Student: What is the target here, and what is the binder? I have these two sequences.
Target: MGRLLEESKVRFDEYLRDKNLRRSARRDKVVDAFLRTERHLSIQELYDLVRKKDKDIGYATVARAVGLMTEAGLCREVDFGEGLTRYEHEYGHEHHDHLVCTGCGAFVEIYSPKLERLQAKLVEEHGYVEESHKLNIFGICPKCQKKQK
Starting nanobody: QVQLQESGGGLVQPGGSLRLSCAASGFTSGIVAVGWFRQAPGKEREFVAASIININFSNYADSVKGRFTISTDNAKNTVYLQMNSLNSGDTAVYYCAALLLIGQPLTDPDSYNYWGQGTQVTVSS

Structure prediction before any mutation:
């Protein structure tokens, strides 16, 4: 995790440099907290985490940091249908679910909140504490299916 | 920007082996897959092998299956092609390529964003 954390921070620094934005100690705390926590955080949840270490941080500062992380490719918006926007890691937390074409090697990342919840339920039902998961689905993509005609 | 540099080519007898290396530098964290292609004189560049970064999946052209193995060393930003049981049909310039956009077929050279300069492999009796 430390190597991915460092790589994510380098990517964010490169983005800031490309945009001629100055570093900010408070923003760096928000970014560090996000990179060290579980996926699928709301801005409120991230704000609550950062406030434990920096009581004076403002919600707007956290919201702006999330916006910059989104632009830099560190996270993306997700909607679980709860009426609450959440943010998941896009870089440095490998996407665990993929479709891979065995014909041409094309692959895509897949994401379903329903699938994630089912995975979590199965882990709990068997009494496990989940540390990680990978789901790779191997099949034949539409282009390769057409070539077999 | 990504820079790729192949090495390890040369002259080898039929049945022999070579190991090609491809060192990547620059924006290597954006690479999602790596591939090897080859081009014999008068022919189009053809797919040899590819590997998806962080997924245990490799794809090979039928003509090299069982003889060639692609592997990666992410700590060194290097991809390798181990070539065994070489024959005259393997004579070509071998190119390393990096793919940055998901959803692209790894077997298609047009999918790849960056290319090395190539290294010559010659199999002669």
């Amino acid at each position: 995790m430390g190597r991915l954390l460092e790589e994510s921070k380098v990517r964010f620094d490169e983005y800031l440099r490309d945009k001629n934005l100055r570093r900010s100690a408070r923003r760096d705390k928000v970014v560090d907290a996000f990179l060290r926590t579980e996926r699928h955080l709301s801005i409120q949840e991230l704000y609550d985490l950062v406030r434990k270490k920096d009581k004076d941080i403002g919600y707007a500062t956290v919201a702006r940091a999330v916006g910059l992380m989104t632009e830099a490719g560190l996270c993306r918006e997700v909607d679980f249908g709860e009426g609450l926007t959440r943010y998941e890691h896009e870089y440095g937390h490998e996407h665990h679910d993929h479709l891979v074409c065995t014909g041409c090697g094309a692959f895509v990342e897949i994401y379903s909140p329903k699938l994630e919840r089912l995975q979590a339920k199965l882990v709990e039902e068997h009494g496990y504490v989940e540390e990680s998961h990978k789901l790779n689905i191997f099949g034949i993509c539409p282009k390769c299916q057409k070539k077999q005609k | 920007q990504v820079q790729l540099q192949e090495s390890g080519g040369g002259l080898v007898q039929p049945g022999g082996s070579l190991r090609l290396s491809c060192a990547a530098s620059g924006f290597t964290s954006g690479i999602v897959a790596v591939g090897w292609f080859r081009q014999a004189p008068g022919k189009e560049r053809e797919f040899v092998a590819a590997s998806i970064i962080n997924i245990n999946f490799s794809n090979y052209a039928d003509s090299v299956k069982g003889r060639f193995t692609i592997s990666t060393d992410n700590a060194k930003n290097t991809v390798y092609l181990q070539m065994n049981s070489l024959n005259s049909g393997d004579t070509a310039v071998y190119y390393c390529a990096a793919l940055l956009l998901i959803g692209q077929p790894l077997t298609d050279p047009d999918s790849y964003n960056y290319w090395g300069q190539g290294t010559q492999v010659t199999v002669s009796s």

Tutor: The target is a ferric uptake regulation protein (Fur) from the PVC group of bacteria, and the sequence may be just one domain of it. Fur proteins are best known as iron-responsive regulators of bacterial genes. The binder is a nanobody, numbered here straight along its chain rather than by an antibody scheme.

Student: What does the target's site look like?

Tutor: It mixes greasy and charged surface. Helices supply A33, R36, E45, D48, L49, K52 and K53. Strands supply V100, F107 and F138, among others, and loops add E38, R39, T102, C104 and K134. A binder therefore meets hydrophobic patches with charges of both signs close by. The starting nanobody has no reliably modelled placement on this surface. Both the structures and the effects on binding are computed estimates, and no experiment has tested them.

Student: The first variant makes one swap in CDR3, L106F. How does it do?

Tutor: It is predicted to bind worse, so the starting sequence remains the parent sequence. Leucine and phenylalanine are both hydrophobic, but the ring is bulkier and flat. Neither version has a dependable pose, so the contacts can't explain the result.

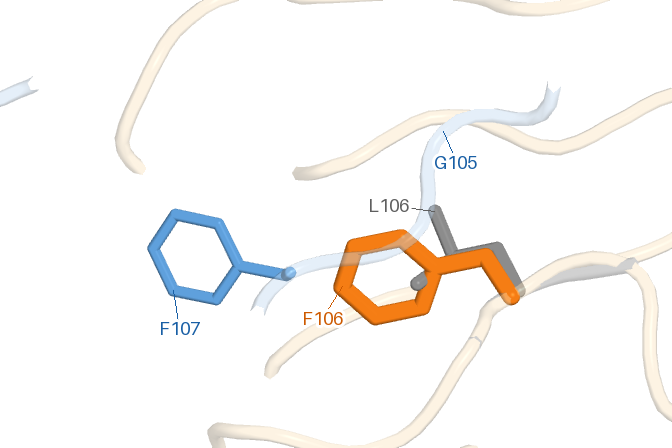
Close-up of L106F, with the old side chain gray, the new one orange and target residues G105 and F107 blue; the old binder is laid onto the new pose. Only one of the repeated predictions is pictured each time, with dashes for its possible hydrogen bonds; some don't hold up in repeat predictions, and the text doesn't count them.

Student: Next come three swaps together: V32L in CDR1, F57Y in CDR2 and I102N in CDR3.

Tutor: Together they are predicted to be strongly beneficial, and all three enter the parent sequence. The model now gives a clear interface. The binder's L32 packs on target E38 and F107. Y57 packs on V100, T102 and F138, and its side chain hydrogen-bonds to the backbone of T102. N102 pairs backbone to backbone with target R36, and its side chain hydrogen-bonds to E38. Two of the swaps add polar groups that find partners, which may help, but the trio was tried only as a set, so no single swap earns the credit.

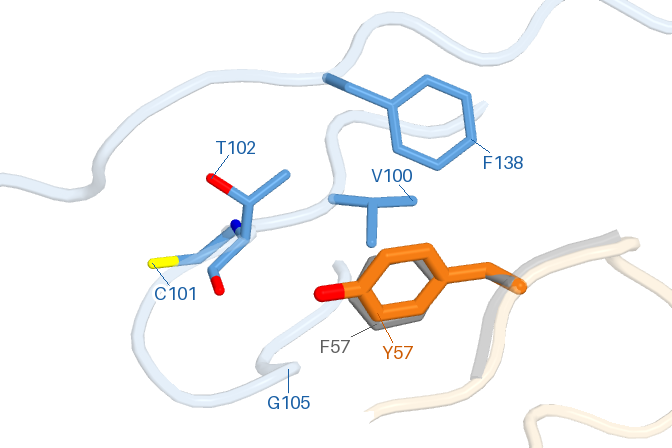
Close-up of F57Y beside target residues V100, C101, T102, G105 and F138, with the old binder laid onto the new pose.

Student: What about L100G with N102R, both in CDR3?

Tutor: The pair is expected to hurt badly, and the parent sequence stands. In the parent, L100 packs on target L49, while N102 holds R36 and E38. The variant has no trustworthy pose, so neither set of contacts can be counted on. Glycine removes a greasy side chain, and arginine brings positive charge next to the target's own R36. Either could plausibly contribute, but the pair doesn't separate them.

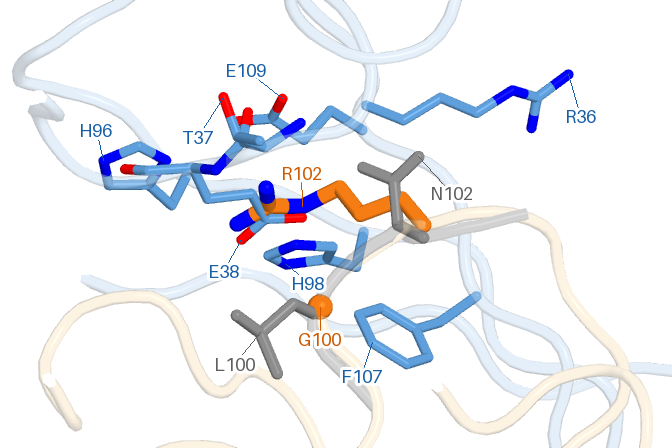
Close-up of N102R and L100G, with the variant laid onto the earlier design's pose near target residues R36, T37, E38, H96, H98, F107 and E109.

Student: Then a single CDR3 swap, Q104E.

Tutor: Predicted binding is improved, and E104 joins the parent sequence. The old glutamine makes only slight contact with target A106. The glutamate forms a salt bridge with target R36. Since this swap was made alone, the gain belongs to it, and the likely reason is the new negative charge meeting a positive one.

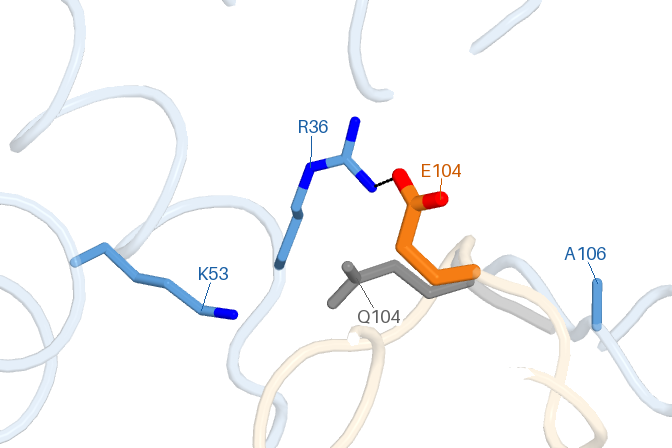
Close-up of Q104E with target residues R36, K53 and A106.

Student: Now L101T and P105K, again in CDR3.

Tutor: This variant is strongly disfavored by the calculation, and the parent sequence is kept. There, L101 packs on target A33 and R36, and P105 packs on C104. With both residues changed, no convincing pose remains. Both swaps trade a nonpolar side chain for a polar or charged one, which probably suits these contacts poorly, though the share of each is unknown.

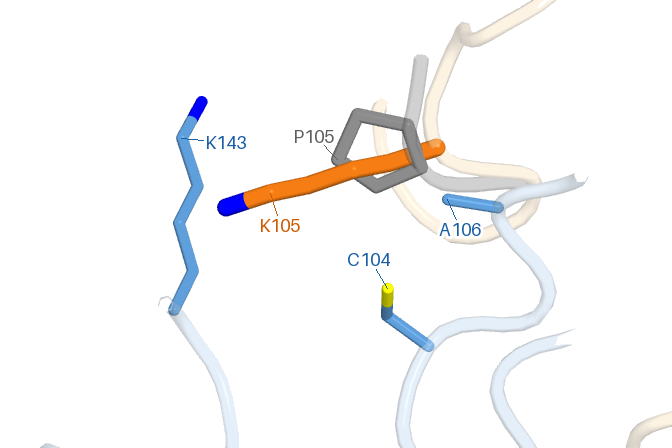
Close-up of P105K, with the variant laid onto the earlier design's pose near target residues C104, A106 and K143.

Student: And L101M by itself?

Tutor: Predicted binding is essentially unchanged, so the parent sequence keeps its leucine. M101 still packs on target A33 and R36 and also reaches L49. Methionine is hydrophobic and similar in size to leucine, which probably explains why it is tolerated. The additional contact brings no predicted gain.

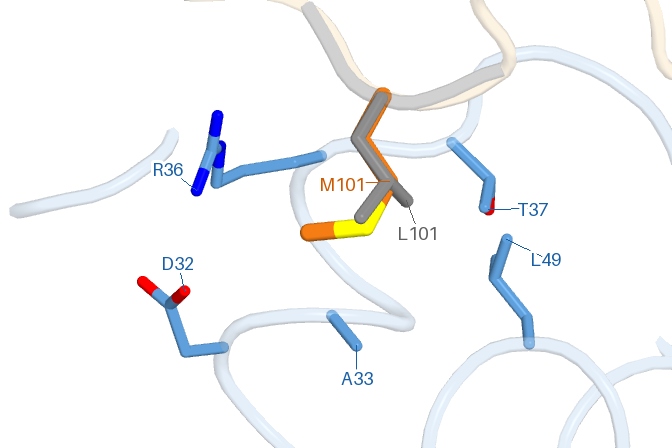
Close-up of L101M with target residues D32, A33, R36, T37 and L49.

Student: The next variant pairs Y57W in CDR2 with P105L in CDR3.

Tutor: It is predicted to bind far worse, and neither swap is kept. The parent's Y57 packs on target V100, T102, G105 and F138 and hydrogen-bonds to the backbone of T102, while P105 packs on C104. None of this survives in a dependable pose. Tryptophan is aromatic too, but it is larger and lacks tyrosine's hydroxyl, so it may not replace tyrosine here. The accompanying P105L keeps that from being certain.

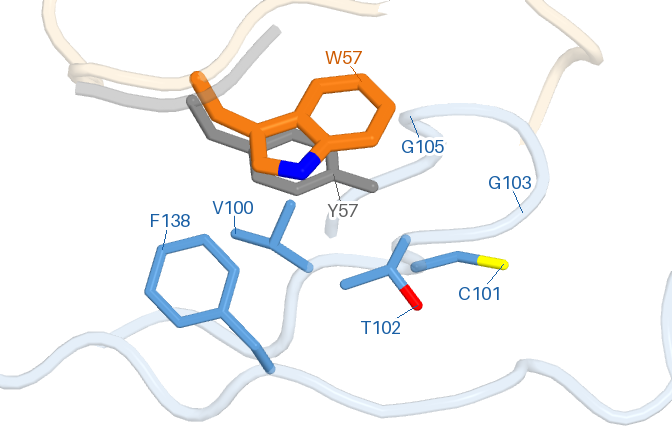
Close-up of Y57W with target residues V100, C101, T102, G103, G105 and F138.

Student: How about N54W in CDR2 with G103Y in CDR3?

Tutor: The pair is predicted to be highly deleterious, and the parent sequence is unchanged. Oddly, it gains packing. W54 lies on target H98 and F107, and Y103 lies on G2, L5, R36 and V108 while keeping the backbone pairing with F107. Against that, the hydrogen bond from N54's backbone to target K134 is lost, and so is the packing of I55 on H98. These modest losses don't account for so large a drop, so the contact list leaves it unexplained.

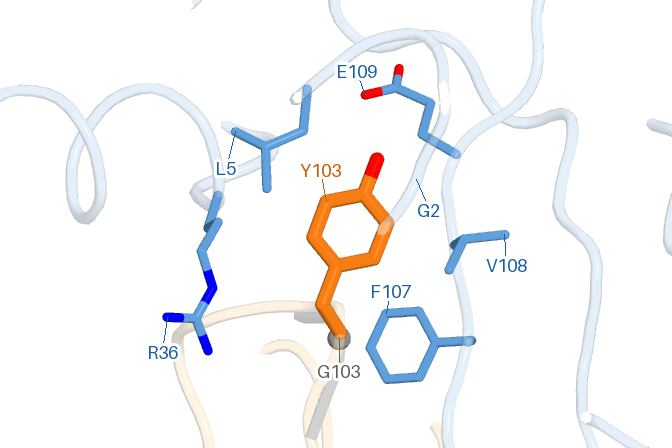
Close-up of G103Y with target residues G2, L5, R36, F107, V108 and E109.

Student: Two neighbors in CDR3 change next, L100F and L101P.

Tutor: A large loss of binding is predicted, and both leucines stay. In the parent sequence they pack on target L49 and on A33 with R36, respectively. The variant has no reliable pose in which to see replacements. Both newcomers are nonpolar, so greasiness alone evidently isn't enough. Shape may matter, but this pair can't say at which position.

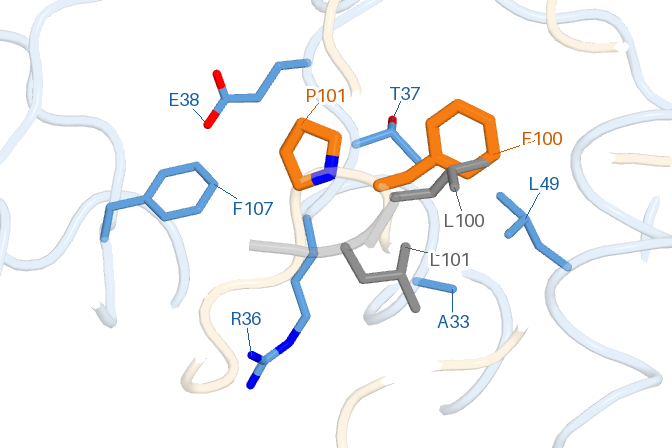
Close-up of L101P and L100F, with the variant laid onto the earlier design's pose near target residues A33, R36, T37, E38, L49 and F107.

Student: What happens with I55F in CDR2 plus L100T and Y114F in CDR3?

Tutor: This variant is expected to be much worse, and none of its swaps is carried forward. The parent's I55 packs on target H98, V100, N136 and F138, L100 on L49, and Y114 on L49 and K52. The variant loses a well-defined pose. L100T puts a smaller, more polar side chain where leucine meets leucine, a plausible weakness, but three simultaneous swaps prevent any firm assignment.

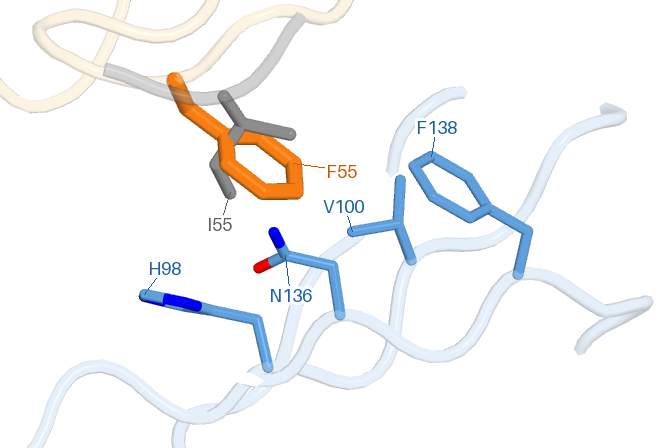
Close-up of I55F with target residues H98, V100, N136 and F138.

Student: Then N56P in CDR2 with Y112F in CDR3.

Tutor: The pair is favored by the calculation, and both swaps enter the parent sequence. N56 has no lasting contact with the target, whereas P56 packs on F138. Y57 gives up its own packing on F138, and L32 adds contact with R39. Residue 112 touches nothing on the target before or after. A nonpolar proline against an aromatic ring may help, but the two swaps were never separated.

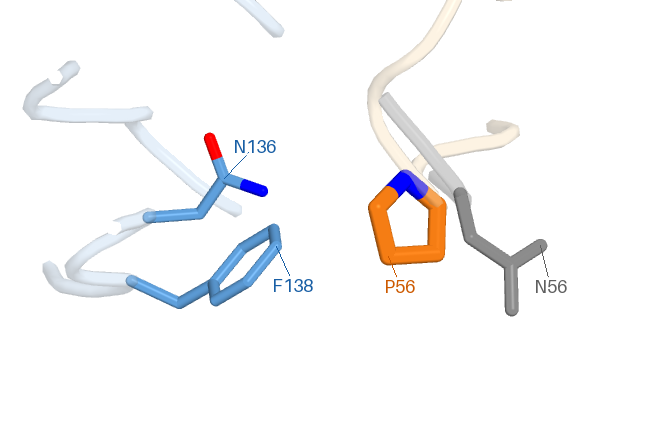
Close-up of N56P with target residues N136 and F138.

Student: Now L32M in CDR1 and L101T in CDR3.

Tutor: Predicted binding is greatly reduced, and the parent sequence holds. M32 keeps target E38 and F107, gains T37 and loses R39. T101 keeps R36 but loses A33, and the N102 side chain drops its hydrogen bond to the backbone of R36. Threonine's smaller, more polar side chain may cover this patch less well than leucine. Whether M32 also hurts is unclear.

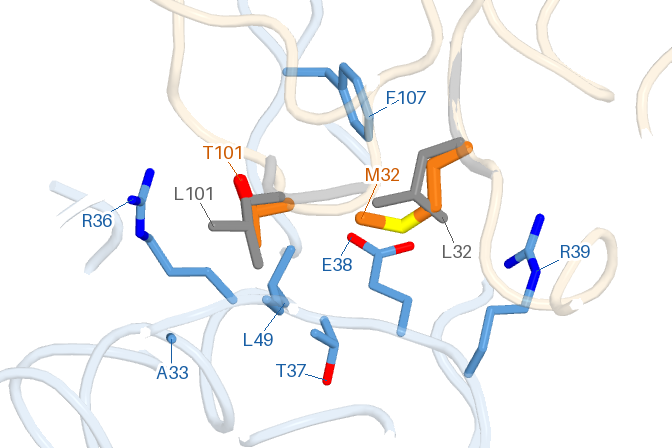
Close-up of L32M and L101T with target residues A33, R36, T37, E38, R39, L49 and F107.

Student: Polar side chains come next: L32N in CDR1 and Y57R in CDR2.

Tutor: The calculation strongly disfavors this pair, so L32 and Y57 remain. N32 touches only target F107, losing E38 and R39. R57 packs on T102 and F138 but loses V100, G105 and tyrosine's hydrogen bond to the backbone of G105. Nearby, P56 leaves F138, N59 shifts its bond from the backbone of G103 to that of T102, and N102 loses its side-chain bond to R36's backbone. Exchanging hydrophobic surface for polarity and charge probably contributes, with the blame shared in unknown proportion.

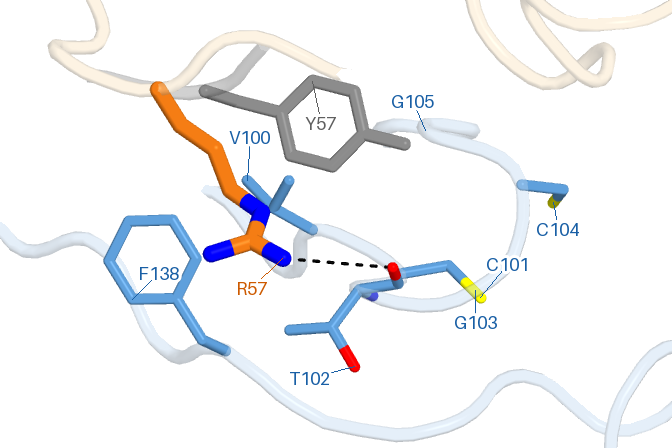
Close-up of Y57R with target residues V100, C101, T102, G103, C104, G105 and F138.

Student: And Y57V in CDR2 with E104L in CDR3?

Tutor: It is predicted to bind far worse, and the parent sequence is retained. Y57's packing and hydrogen bond, along with E104's salt bridge to target R36, are no longer seen in any dependable pose. Valine cannot make tyrosine's side-chain hydrogen bond, and leucine has no charge to offer R36. Both losses are plausible causes, but they come together.

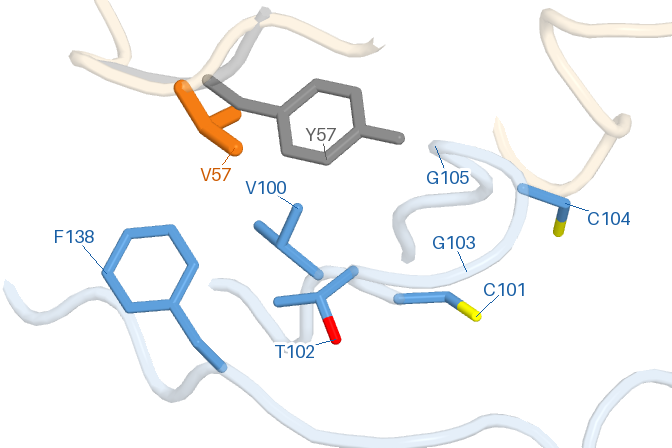
Close-up of Y57V with target residues V100, C101, T102, G103, C104, G105 and F138.

Student: A lone CDR3 swap follows, G103R.

Tutor: That one swap is predicted to be severely deleterious, and G103 stays. In the parent sequence, G103 pairs backbone to backbone with target F107. With arginine there, the pose is no longer reliable. A long side chain in place of none is probably hard to accommodate at this spot.

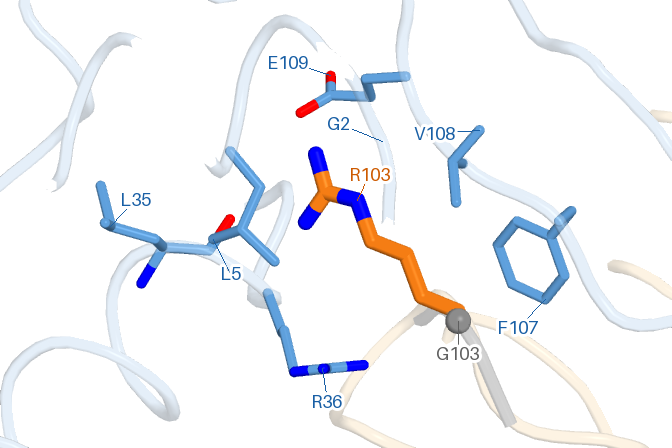
Close-up of G103R, with the variant laid onto the earlier design's pose near target residues G2, L5, L35, R36, F107, V108 and E109.

Student: What about L99Y, L101F and G103P, all in CDR3?

Tutor: Together they are expected to hurt greatly, and the parent sequence keeps all three residues. L99 packs on target F107, L101 on A33 and R36, and G103 pairs with F107's backbone. The variant offers no solid pose in their place. Proline lacks the backbone N–H that other residues have, so G103P may disturb that pairing, but the other swaps could matter as well.

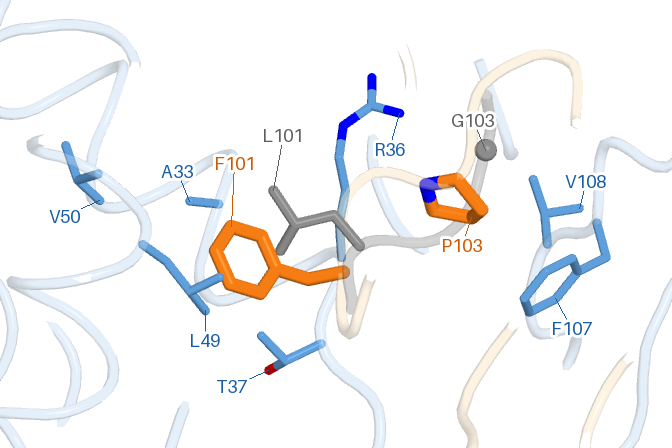
Close-up of L101F and G103P, with the variant laid onto the earlier design's pose near target residues A33, R36, T37, L49, V50, F107 and V108.

Student: Finally, A33R in the binder's CDR1?

Tutor: Predicted binding falls sharply, and the binder's A33 is kept. That alanine only grazes target F107, yet the arginine leaves no reliable pose. Its much greater size, its charge or both may be the problem. A residue with little contact can still sit where a large side chain is unwelcome.

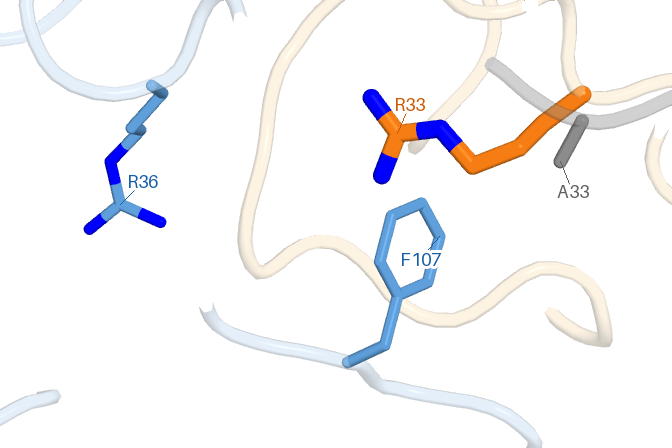
Close-up of the binder's A33R, with the variant laid onto the earlier design's pose near target residues R36 and F107.

Student: So which sequence comes out best?

Tutor: The parent sequence as it now stands, carrying V32L, F57Y, I102N, Q104E, N56P and Y112F. It is predicted to bind far better than the start, with a confidently modelled interface.
Final nanobody: QVQLQESGGGLVQPGGSLRLSCAASGFTSGILAVGWFRQAPGKEREFVAASIINIPYSNYADSVKGRFTISTDNAKNTVYLQMNSLNSGDTAVYYCAALLLNGEPLTDPDSFNYWGQGTQVTVSS

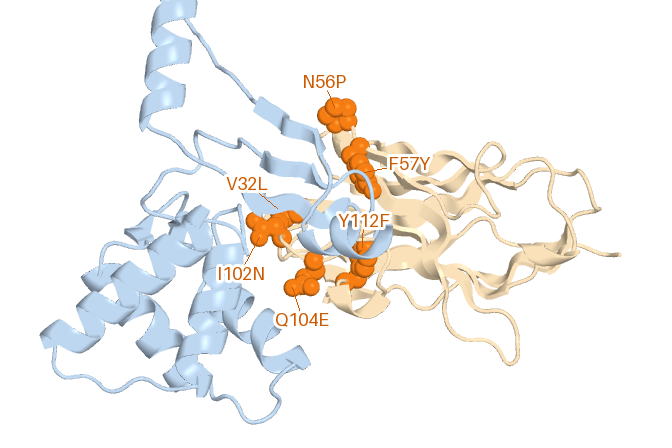
The whole final complex, with the target pale blue, the binder pale orange and the side chains that differ from the start shown as orange spheres.

Student: What does this target want from a binder?

Tutor: The predictions favor a CDR3 that is greasy at L99, L100 and L101, facing target F107, L49 and the A33–R36 patch. At 101, methionine does as well as leucine, while threonine, proline and phenylalanine appear only in variants that fare far worse, always with other swaps. Next to those leucines, N102 engages R36 and E38, and E104 offers R36 a negative charge, the best-isolated gain of all. Position 103 is best left as glycine: arginine alone is predicted to be very harmful, and tyrosine and proline appear only in poor combinations.

Student: And the other loops?

Tutor: In CDR2, I55 and P56 give nonpolar contact around F138, and Y57 combines packing with a hydrogen bond to the backbone of G105. Tryptophan, arginine and valine at 57 all occur in much worse variants, though never alone. In CDR1, L32 covers E38, R39 and F107, and the small A33 should stay small. The predictions advise against bulk at 33 and 103, and they give reason for caution about polar swaps among the CDR3 leucines or losing the negative charge at 104. Where swaps were made together, treat the lesson as a lead to test one position at a time.